# Substitutions in a minibinder against a Flavobacteriaceae plasmid stabilization protein

The target is a plasmid stabilization system protein from Flavobacteriaceae.

Target sequence: MEIIWTRSARLTYIEVLENLKKRWTKKEMKNFNNLTNQLLEKIKNKQVTHPFANDKIGIRKGIVHKNVSLFYQEDRVNNKIYLVTFFNNRMNPKSLKKLLK

Starting binder sequence: MSERAKRNKKELKKLVKEYKELKRAGASKSALKRQRKKVRQALVNFQESKNFAIDPEVIDYQADLLLMEDD

Backbone model:
Amino acid sequence: MEIIWTRSARLTYIEVLENLKKRWTKKEMKNFNNLTNQLLEKIKNKQVTHPFANDKIGIRKGIVHKNVSLFYQEDRVNNKIYLVTFFNNRMNPKSLKKLLK
Amino acid sequence: MSERAKRNKKELKKLVKEYKELKRAGASKSALKRQRKKVRQALVNFQESKNFAIDPEVIDYQADLLLMEDD
């Protein structure tokens, strides 16, 4: 099972981190990165199954950190997991709604 | 985690430690740049050994996070 970074996931990951940087210490930033990697490992190894955020297109929602979610999609046919977007709940939810249509 | 991934993680930690030692010793910008390149490659190796596809911009961001000094 392979973890794939989509363009949206890359851009939103960096955007979330840059926004958090305004309020977080360097230690908290490093911890967030560790939590992200731990969650990705659990998803890849099927150690967790998150609920669907949109079951019509197969998007699931996992929690990386308080107020930060990861949306992802499993492609079982090709043994891939696509990271779709990272979202901080304190950011504009309108962009999230557009993603989950 | 596989034995390959464990070895790559250990190598990454070693290279990060060496970068911080160089920085504390006042090493040149070019020496630090060369060491960062080694850290970046070790991070790539670690992520690949876990079967993660590499995104160059995410890798660069994560490498810089690993190398940040705590205040």

All structures and binding outcomes described here are computed predictions, not measurements.

## The C-terminal tail and helix 3

D71L replaces the binder's last residue, an aspartate that only grazes target Lys26. The variant probably binds far less strongly than the starting design, which remains the baseline. No reliable bound arrangement emerges. A negative charge may be useful near the target's lysines, although so faint a contact does not explain the size of the loss.

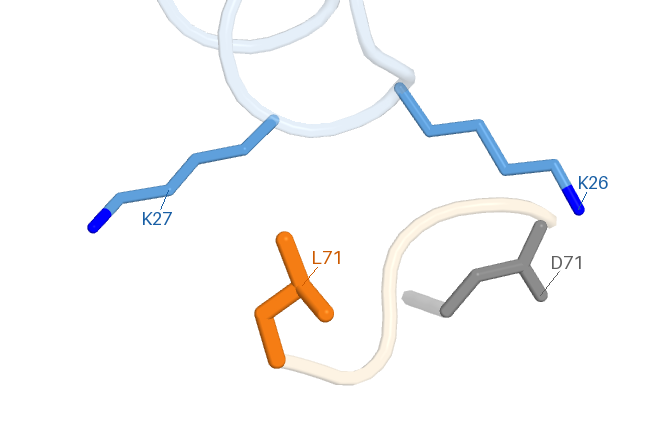
D71L overlaid on the baseline pose near target Lys26 and Lys27, with the old side chain in gray, the new one in orange and target residues in blue. Each close-up shows one of several predicted models, with close polar atoms joined by dashes; some don't hold up in repeat predictions, and the text doesn't count them.

Y61N+D70E alters two binder contacts. Tyr61, in helix 3, rests against target Ile14, Leu17 and Glu18 and hydrogen-bonds to Glu18, while Asp70, in the tail, forms a salt bridge with target Lys30. In this variant, the binder's predicted hold on the target is much weaker, and neither substitution is kept. The binder cannot be placed with confidence, and the loss of the ring cannot be separated from the lengthening of the acid.

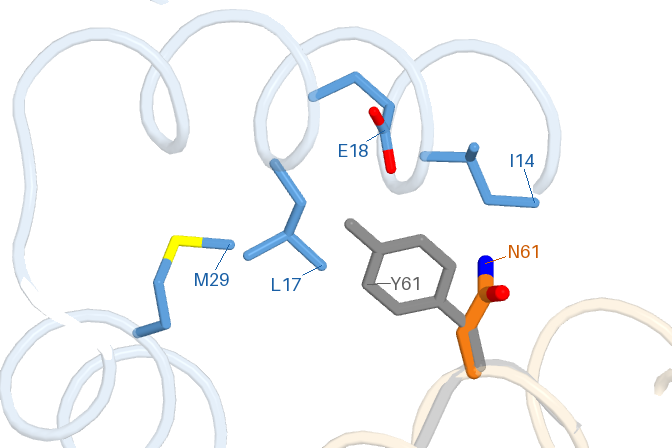
Y61N overlaid on the baseline pose, with target Ile14, Leu17, Glu18 and Met29.

L66S+E69Y changes binder Leu66, which brushes target Lys30 from helix 3, and Glu69, whose backbone hydrogen-bonds to target Lys26. Relative to the baseline, the pair is predicted to make a far poorer binder and is discarded. The binding position becomes uncertain. Serine might weaken the helix and tyrosine removes a negative charge, but the contacts establish neither explanation.

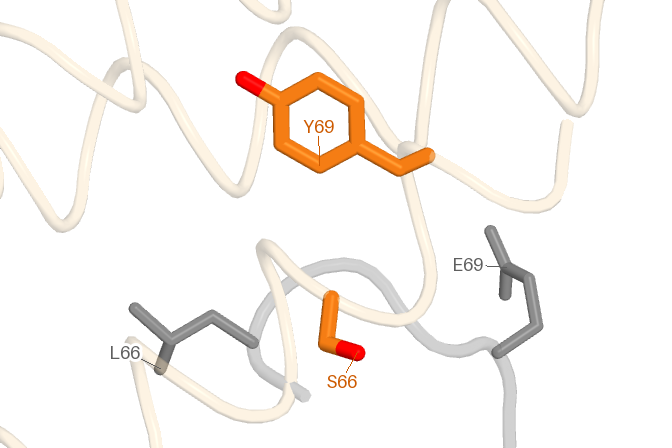
L66S+E69Y overlaid on the baseline pose, with no target residue close enough to be drawn.

Q62N shortens binder Gln62, a helix 3 residue that lies against target Tyr13 and Asn33 and hydrogen-bonds to both. Affinity will probably fall sharply, so glutamine stays. No dependable complex is obtained. Asparagine has the same amide, which suggests that glutamine's extra reach or its greater tendency to form a helix matters.

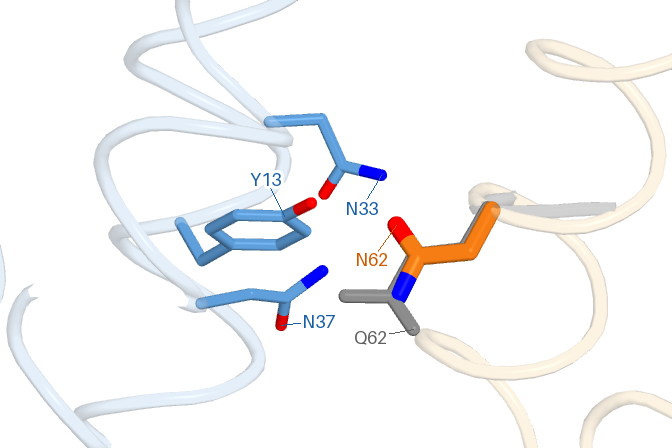
Q62N overlaid on the baseline pose, with target Tyr13, Asn33 and Asn37.

## The strand-pairing loop and helix 3

A53S adds a hydroxyl to binder Ala53, a loop residue that pairs backbone to backbone with target Ile3 and touches Ile4. The binder bearing A53S outperforms the baseline in the prediction and replaces it. Ser53 keeps both contacts and adds hydrogen bonds to the backbone of target Ile3 and Trp5. A small hydroxyl probably suits this site because it can satisfy exposed backbone groups along the target strand without crowding it. Elsewhere, binder Asp71 gains a hydrogen bond to the backbone of target Lys26, and binder Gln62 stops packing against target Asn33.

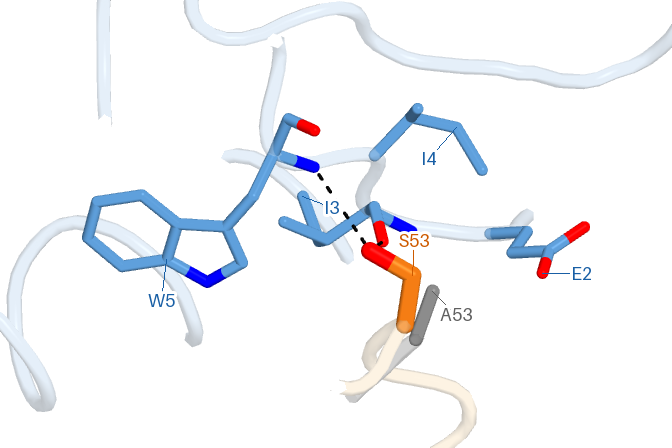
A53S beside target Glu2, Ile3, Ile4 and Trp5.

F52H changes the neighboring binder residue, whose ring sits against target Ile3, Leu40, Glu41 and Lys44. When F52H is modeled, the complex is greatly destabilized, and the baseline stands. His52 touches target Ile3 and Trp5 and hydrogen-bonds to Trp5, but leaves the other three residues. Binder Asn51 loses its contacts with target Met1 and Glu2, and Ser53 loses a hydrogen bond to target Ile3. A polar ring appears to disturb the loop's fit, which small gains at binder Gln62 and Asp71 do not offset.

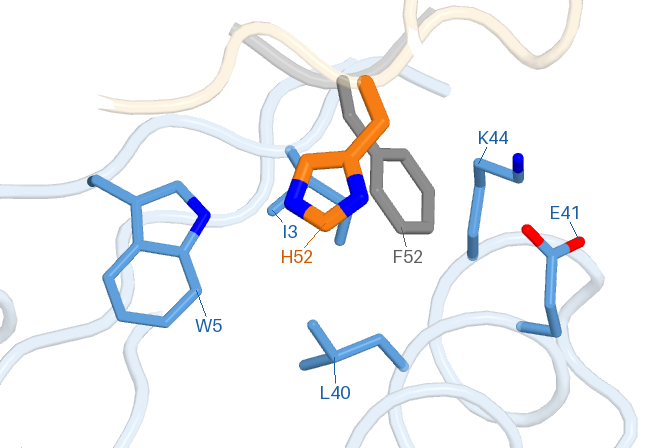
F52H with target Ile3, Trp5, Leu40, Glu41 and Lys44.

Y61N+L65I changes binder Tyr61, which covers target Ile14, Leu17 and Glu18, and Leu65, one helical turn away against target Met29 and Asn33. The variant probably binds about as strongly as the baseline and is not adopted. Asn61 touches only target Leu17, whereas Ile65 reaches Leu17, Met29, Lys30 and Asn33. Binder Glu57 gains contact with target Ile14, and binder Gln62 loses both hydrogen bonds. The redistributed packing may compensate for the missing ring, so Tyr61 is not indispensable in every context.

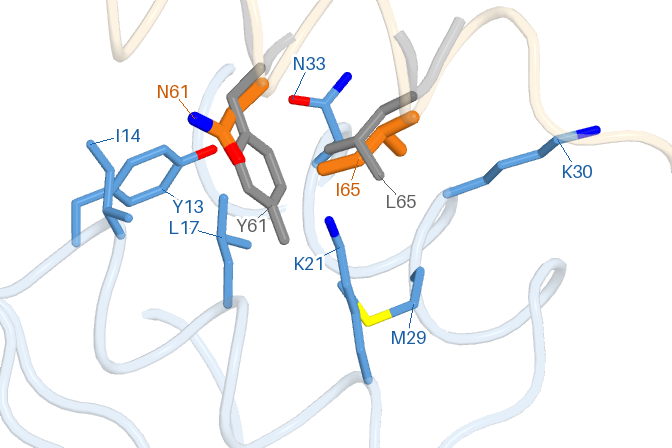
Y61N+L65I with target Tyr13, Ile14, Leu17, Lys21, Met29, Lys30 and Asn33.

S53A+Q62V removes the binder hydroxyl that bonds to the backbone of target Ile3 and Trp5, along with the amide that bonds to target Tyr13 and Asn33. The binder's computed hold on the target is much weaker, and both substitutions are dropped. No convincing bound structure results. The reversion presumably gives up the earlier gain, and valine, like asparagine, is shorter and less suited to a helix than glutamine, but their shares of the loss are unresolved.

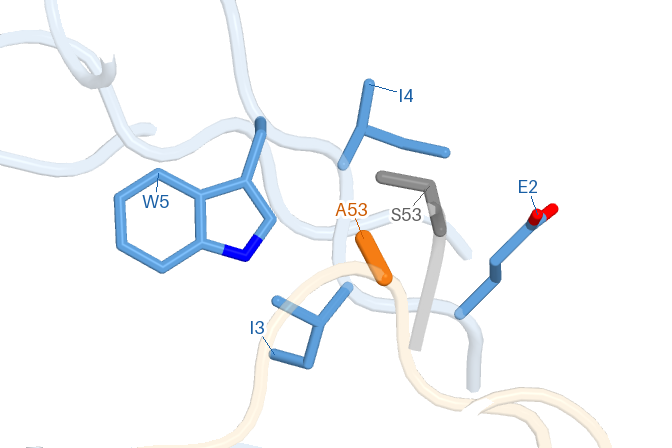
S53A overlaid on the baseline pose, with target Glu2, Ile3, Ile4 and Trp5.

## Helices 1 and 2 and the adjoining loop

K20I+K50R changes binder Lys20, in helix 1 near the like charge of target Lys30, and Lys50, in helix 2. Lys50 packs and forms a salt bridge with target Glu41, and its backbone hydrogen-bonds to target Lys44. Relative to the baseline, the pair gives a better predicted binder and is carried forward. Ile20 makes no persistent target contact. Arg50 keeps the salt bridge and backbone bond, although neither it nor binder Phe52 now packs against target Glu41. Relief of charge repulsion is a plausible reason for the gain, but neither substitution is tested alone.

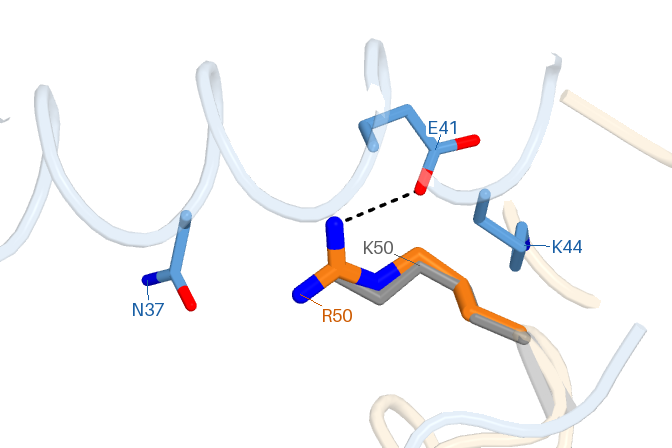
K50R with target Asn37, Glu41 and Lys44.

Q47A truncates binder Gln47, a helix 2 residue in marginal contact with target Asn37. Affinity is expected to decrease steeply, and the substitution is rejected. The variant has no well-defined position on the target, an effect that the slight original contact does not explain.

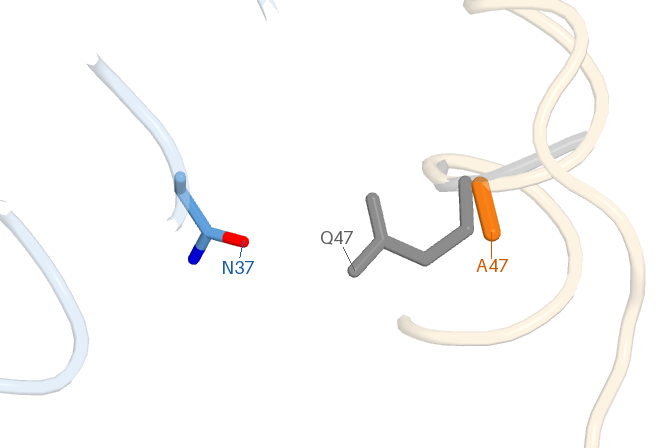
Q47A near target Asn37.

R50K+N51G changes binder Arg50, which engages target Glu41 and Lys44, and Asn51, which hydrogen-bonds to the backbone of target Met1, touches Glu2 and pairs its own backbone with Ile3. The binder bearing this pair underperforms the baseline in the prediction and is set aside. Lys50 retains the salt bridge but not the bond to target Lys44, and Gly51 retains only the backbone pairing. Binder Phe52 regains contact with target Glu41. The lost anchoring and glycine's flexibility may both contribute.

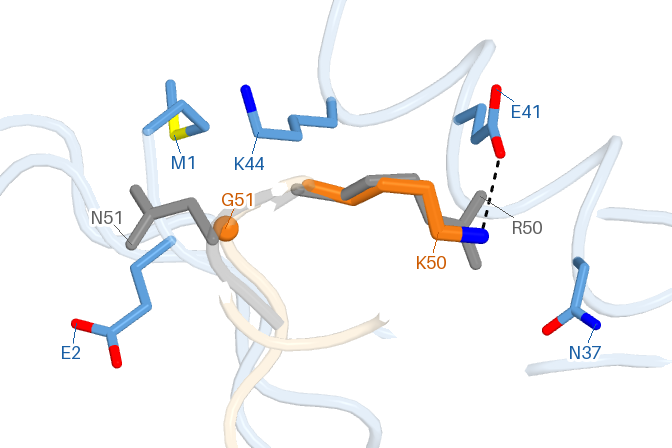
R50K+N51G with target Met1, Glu2, Asn37, Glu41 and Lys44.

## The acidic tail

D71P replaces binder Asp71, which in the current baseline forms a salt bridge with target Lys26. When D71P is modeled, the complex is strongly destabilized, so aspartate is retained. The binder's placement is unreliable. Proline, like leucine, lacks a side-chain charge, and the two results together suggest that an acid is preferred here.

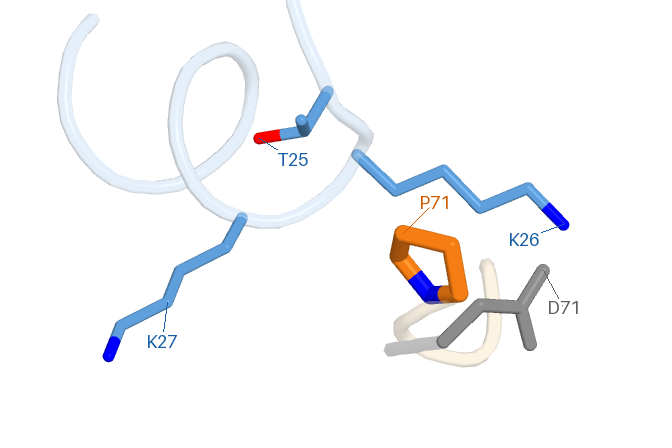
D71P overlaid on the baseline pose, with target Thr25, Lys26 and Lys27.

E69D shortens binder Glu69, now only in light contact with target Lys26 and Lys30. The variant probably binds about as strongly, and the baseline is unchanged. The backbone of Asp69 hydrogen-bonds to target Lys26, while binder Gln62 loses its bond to target Asn33. With the charge preserved, side-chain length seems to matter little at this peripheral position.

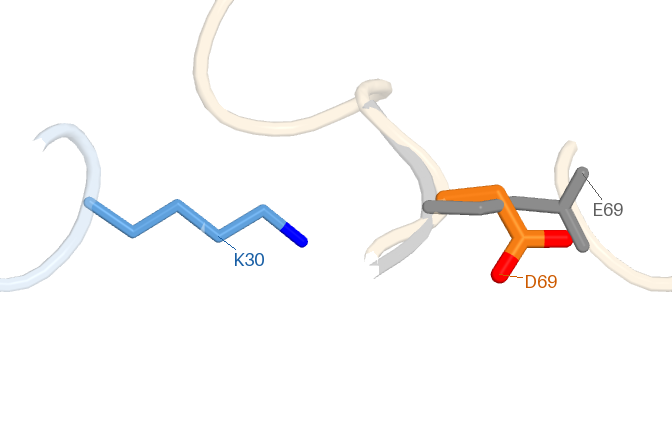
E69D near target Lys30.

## Contacts with the target's N-terminal strand and adjacent helix

F52V puts a smaller, branched side chain in place of binder Phe52, which now contacts target Ile3, Leu40 and Lys44. The binder's predicted hold on the target is stronger, and this variant becomes the baseline. Val52 touches only target Ile3, but binder Arg50 now lies against target Asn37 and hydrogen-bonds to its side chain and backbone. Valine may make room for the arginine while favoring the extended backbone needed for strand pairing. Unlike histidine, it also keeps the position nonpolar.

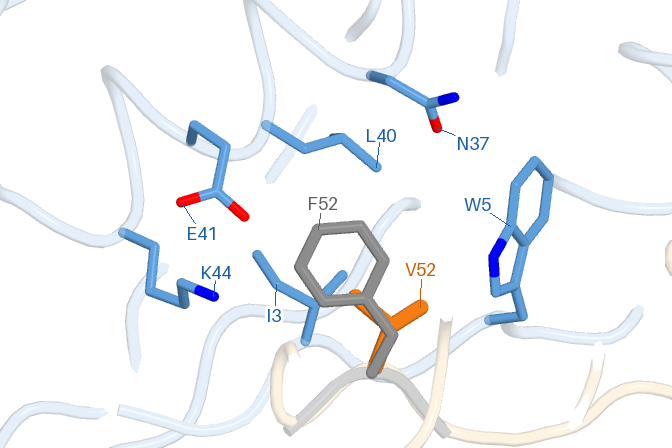
F52V with target Ile3, Trp5, Asn37, Leu40, Glu41 and Lys44.

N51G, this time alone, removes the side chain of binder Asn51, which contacts target Met1, Glu2 and Ile3. Relative to the baseline, it yields a far poorer predicted binder and is not kept. Gly51 merely skims target Met1, Ile3 and Lys44, and its backbone pairing is gone. Binder Arg50 loses a hydrogen bond to target Asn37 and its packing against Glu41, although Ser53 gains a backbone bond to target Trp5. Both glycine variants are consistent with Asn51 holding the loop against the strand.

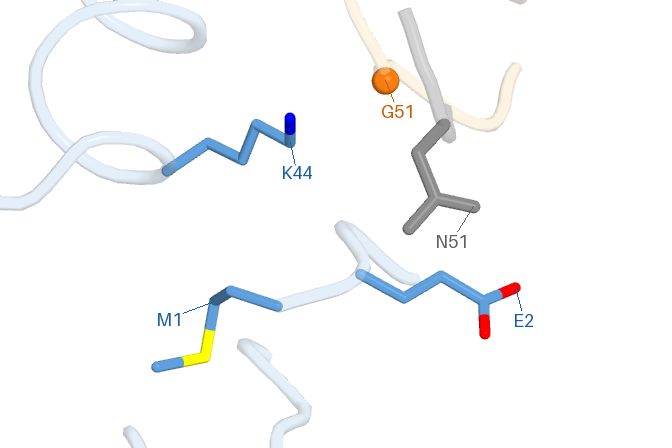
N51G with target Met1, Glu2 and Lys44.

Y61H substitutes a smaller ring for binder Tyr61, which packs along target Ile14, Leu17 and Glu18 and hydrogen-bonds to Glu18. Affinity will probably drop substantially, so tyrosine stays. No trustworthy binding arrangement is found. Histidine likely covers less of the hydrophobic patch, and here there is no accompanying change at binder position 65 that might compensate.

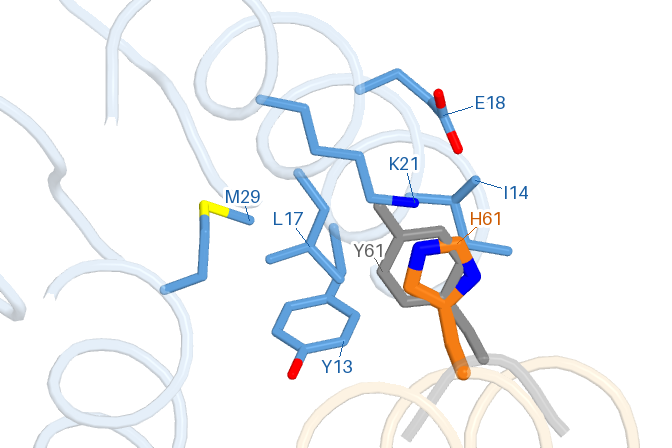
Y61H overlaid on the baseline pose, with target Tyr13, Ile14, Leu17, Glu18, Lys21 and Met29.

D55Q+Y61L changes binder Asp55, a loop residue that rests on target Trp5 and Arg10 and forms a salt bridge with Arg10, together with Tyr61 and its contacts to target Ile14, Leu17 and Glu18. The binder bearing this pair is predicted to underperform the baseline by a wide margin and is discarded. Its position on the target is unresolved. Glutamine cannot form the salt bridge and leucine cannot donate tyrosine's hydrogen bond, so either could be responsible.

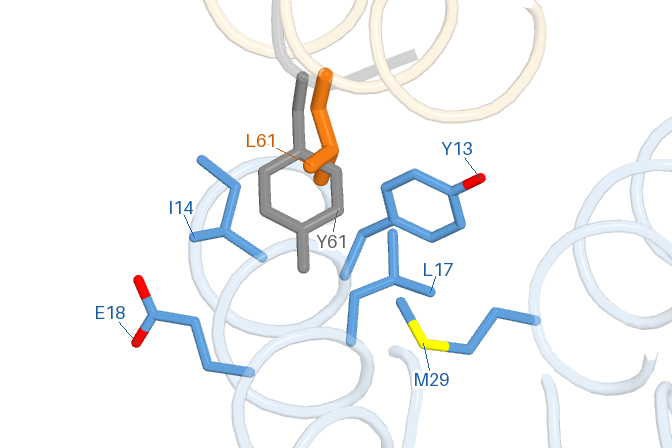
Y61L overlaid on the baseline pose, with target Tyr13, Ile14, Leu17, Glu18 and Met29.

## The interface as a whole

The best design carries K20I+K50R+F52V+A53S. It is predicted to bind far better than the starting design, with a confidently modeled interface.

Final binder sequence: MSERAKRNKKELKKLVKEYIELKRAGASKSALKRQRKKVRQALVNFQESRNVSIDPEVIDYQADLLLMEDD

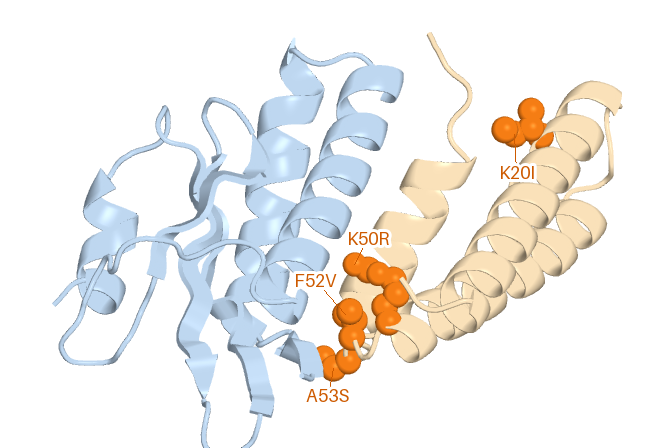
The final complex, with the target in pale blue, the binder in pale orange and side chains that differ from the start as orange spheres.

The predictions favor a binder loop that pairs with the target's N-terminal strand from Met1 to Trp5. This calls for asparagine at binder position 51, a compact nonpolar residue at 52 and a small hydroxyl at 53. Alongside it, binder Arg50 engages target Asn37 and Glu41, although its benefit is not separated from that of removing the positive charge at binder position 20.

Along the target's helices, the favored design places binder Asp55 and Glu57 against target Arg10, and binder Val58 against target Trp5 and Tyr13. Binder Tyr61 covers target Ile14 and Leu17 while bonding to Glu18, binder Gln62 reaches target Tyr13 and Asn33, and an aliphatic residue at 65 meets target Met29. An acidic tail, notably Asp70 and Asp71, complements target Lys30 and Lys26.

The predictions disfavor glycine at binder position 51, histidine at 52, shorter side chains at 62 and replacement of Tyr61 without compensating packing. They also argue against alanine at 47 and nonpolar residues at 71, even though both positions can appear to make little contact with the target.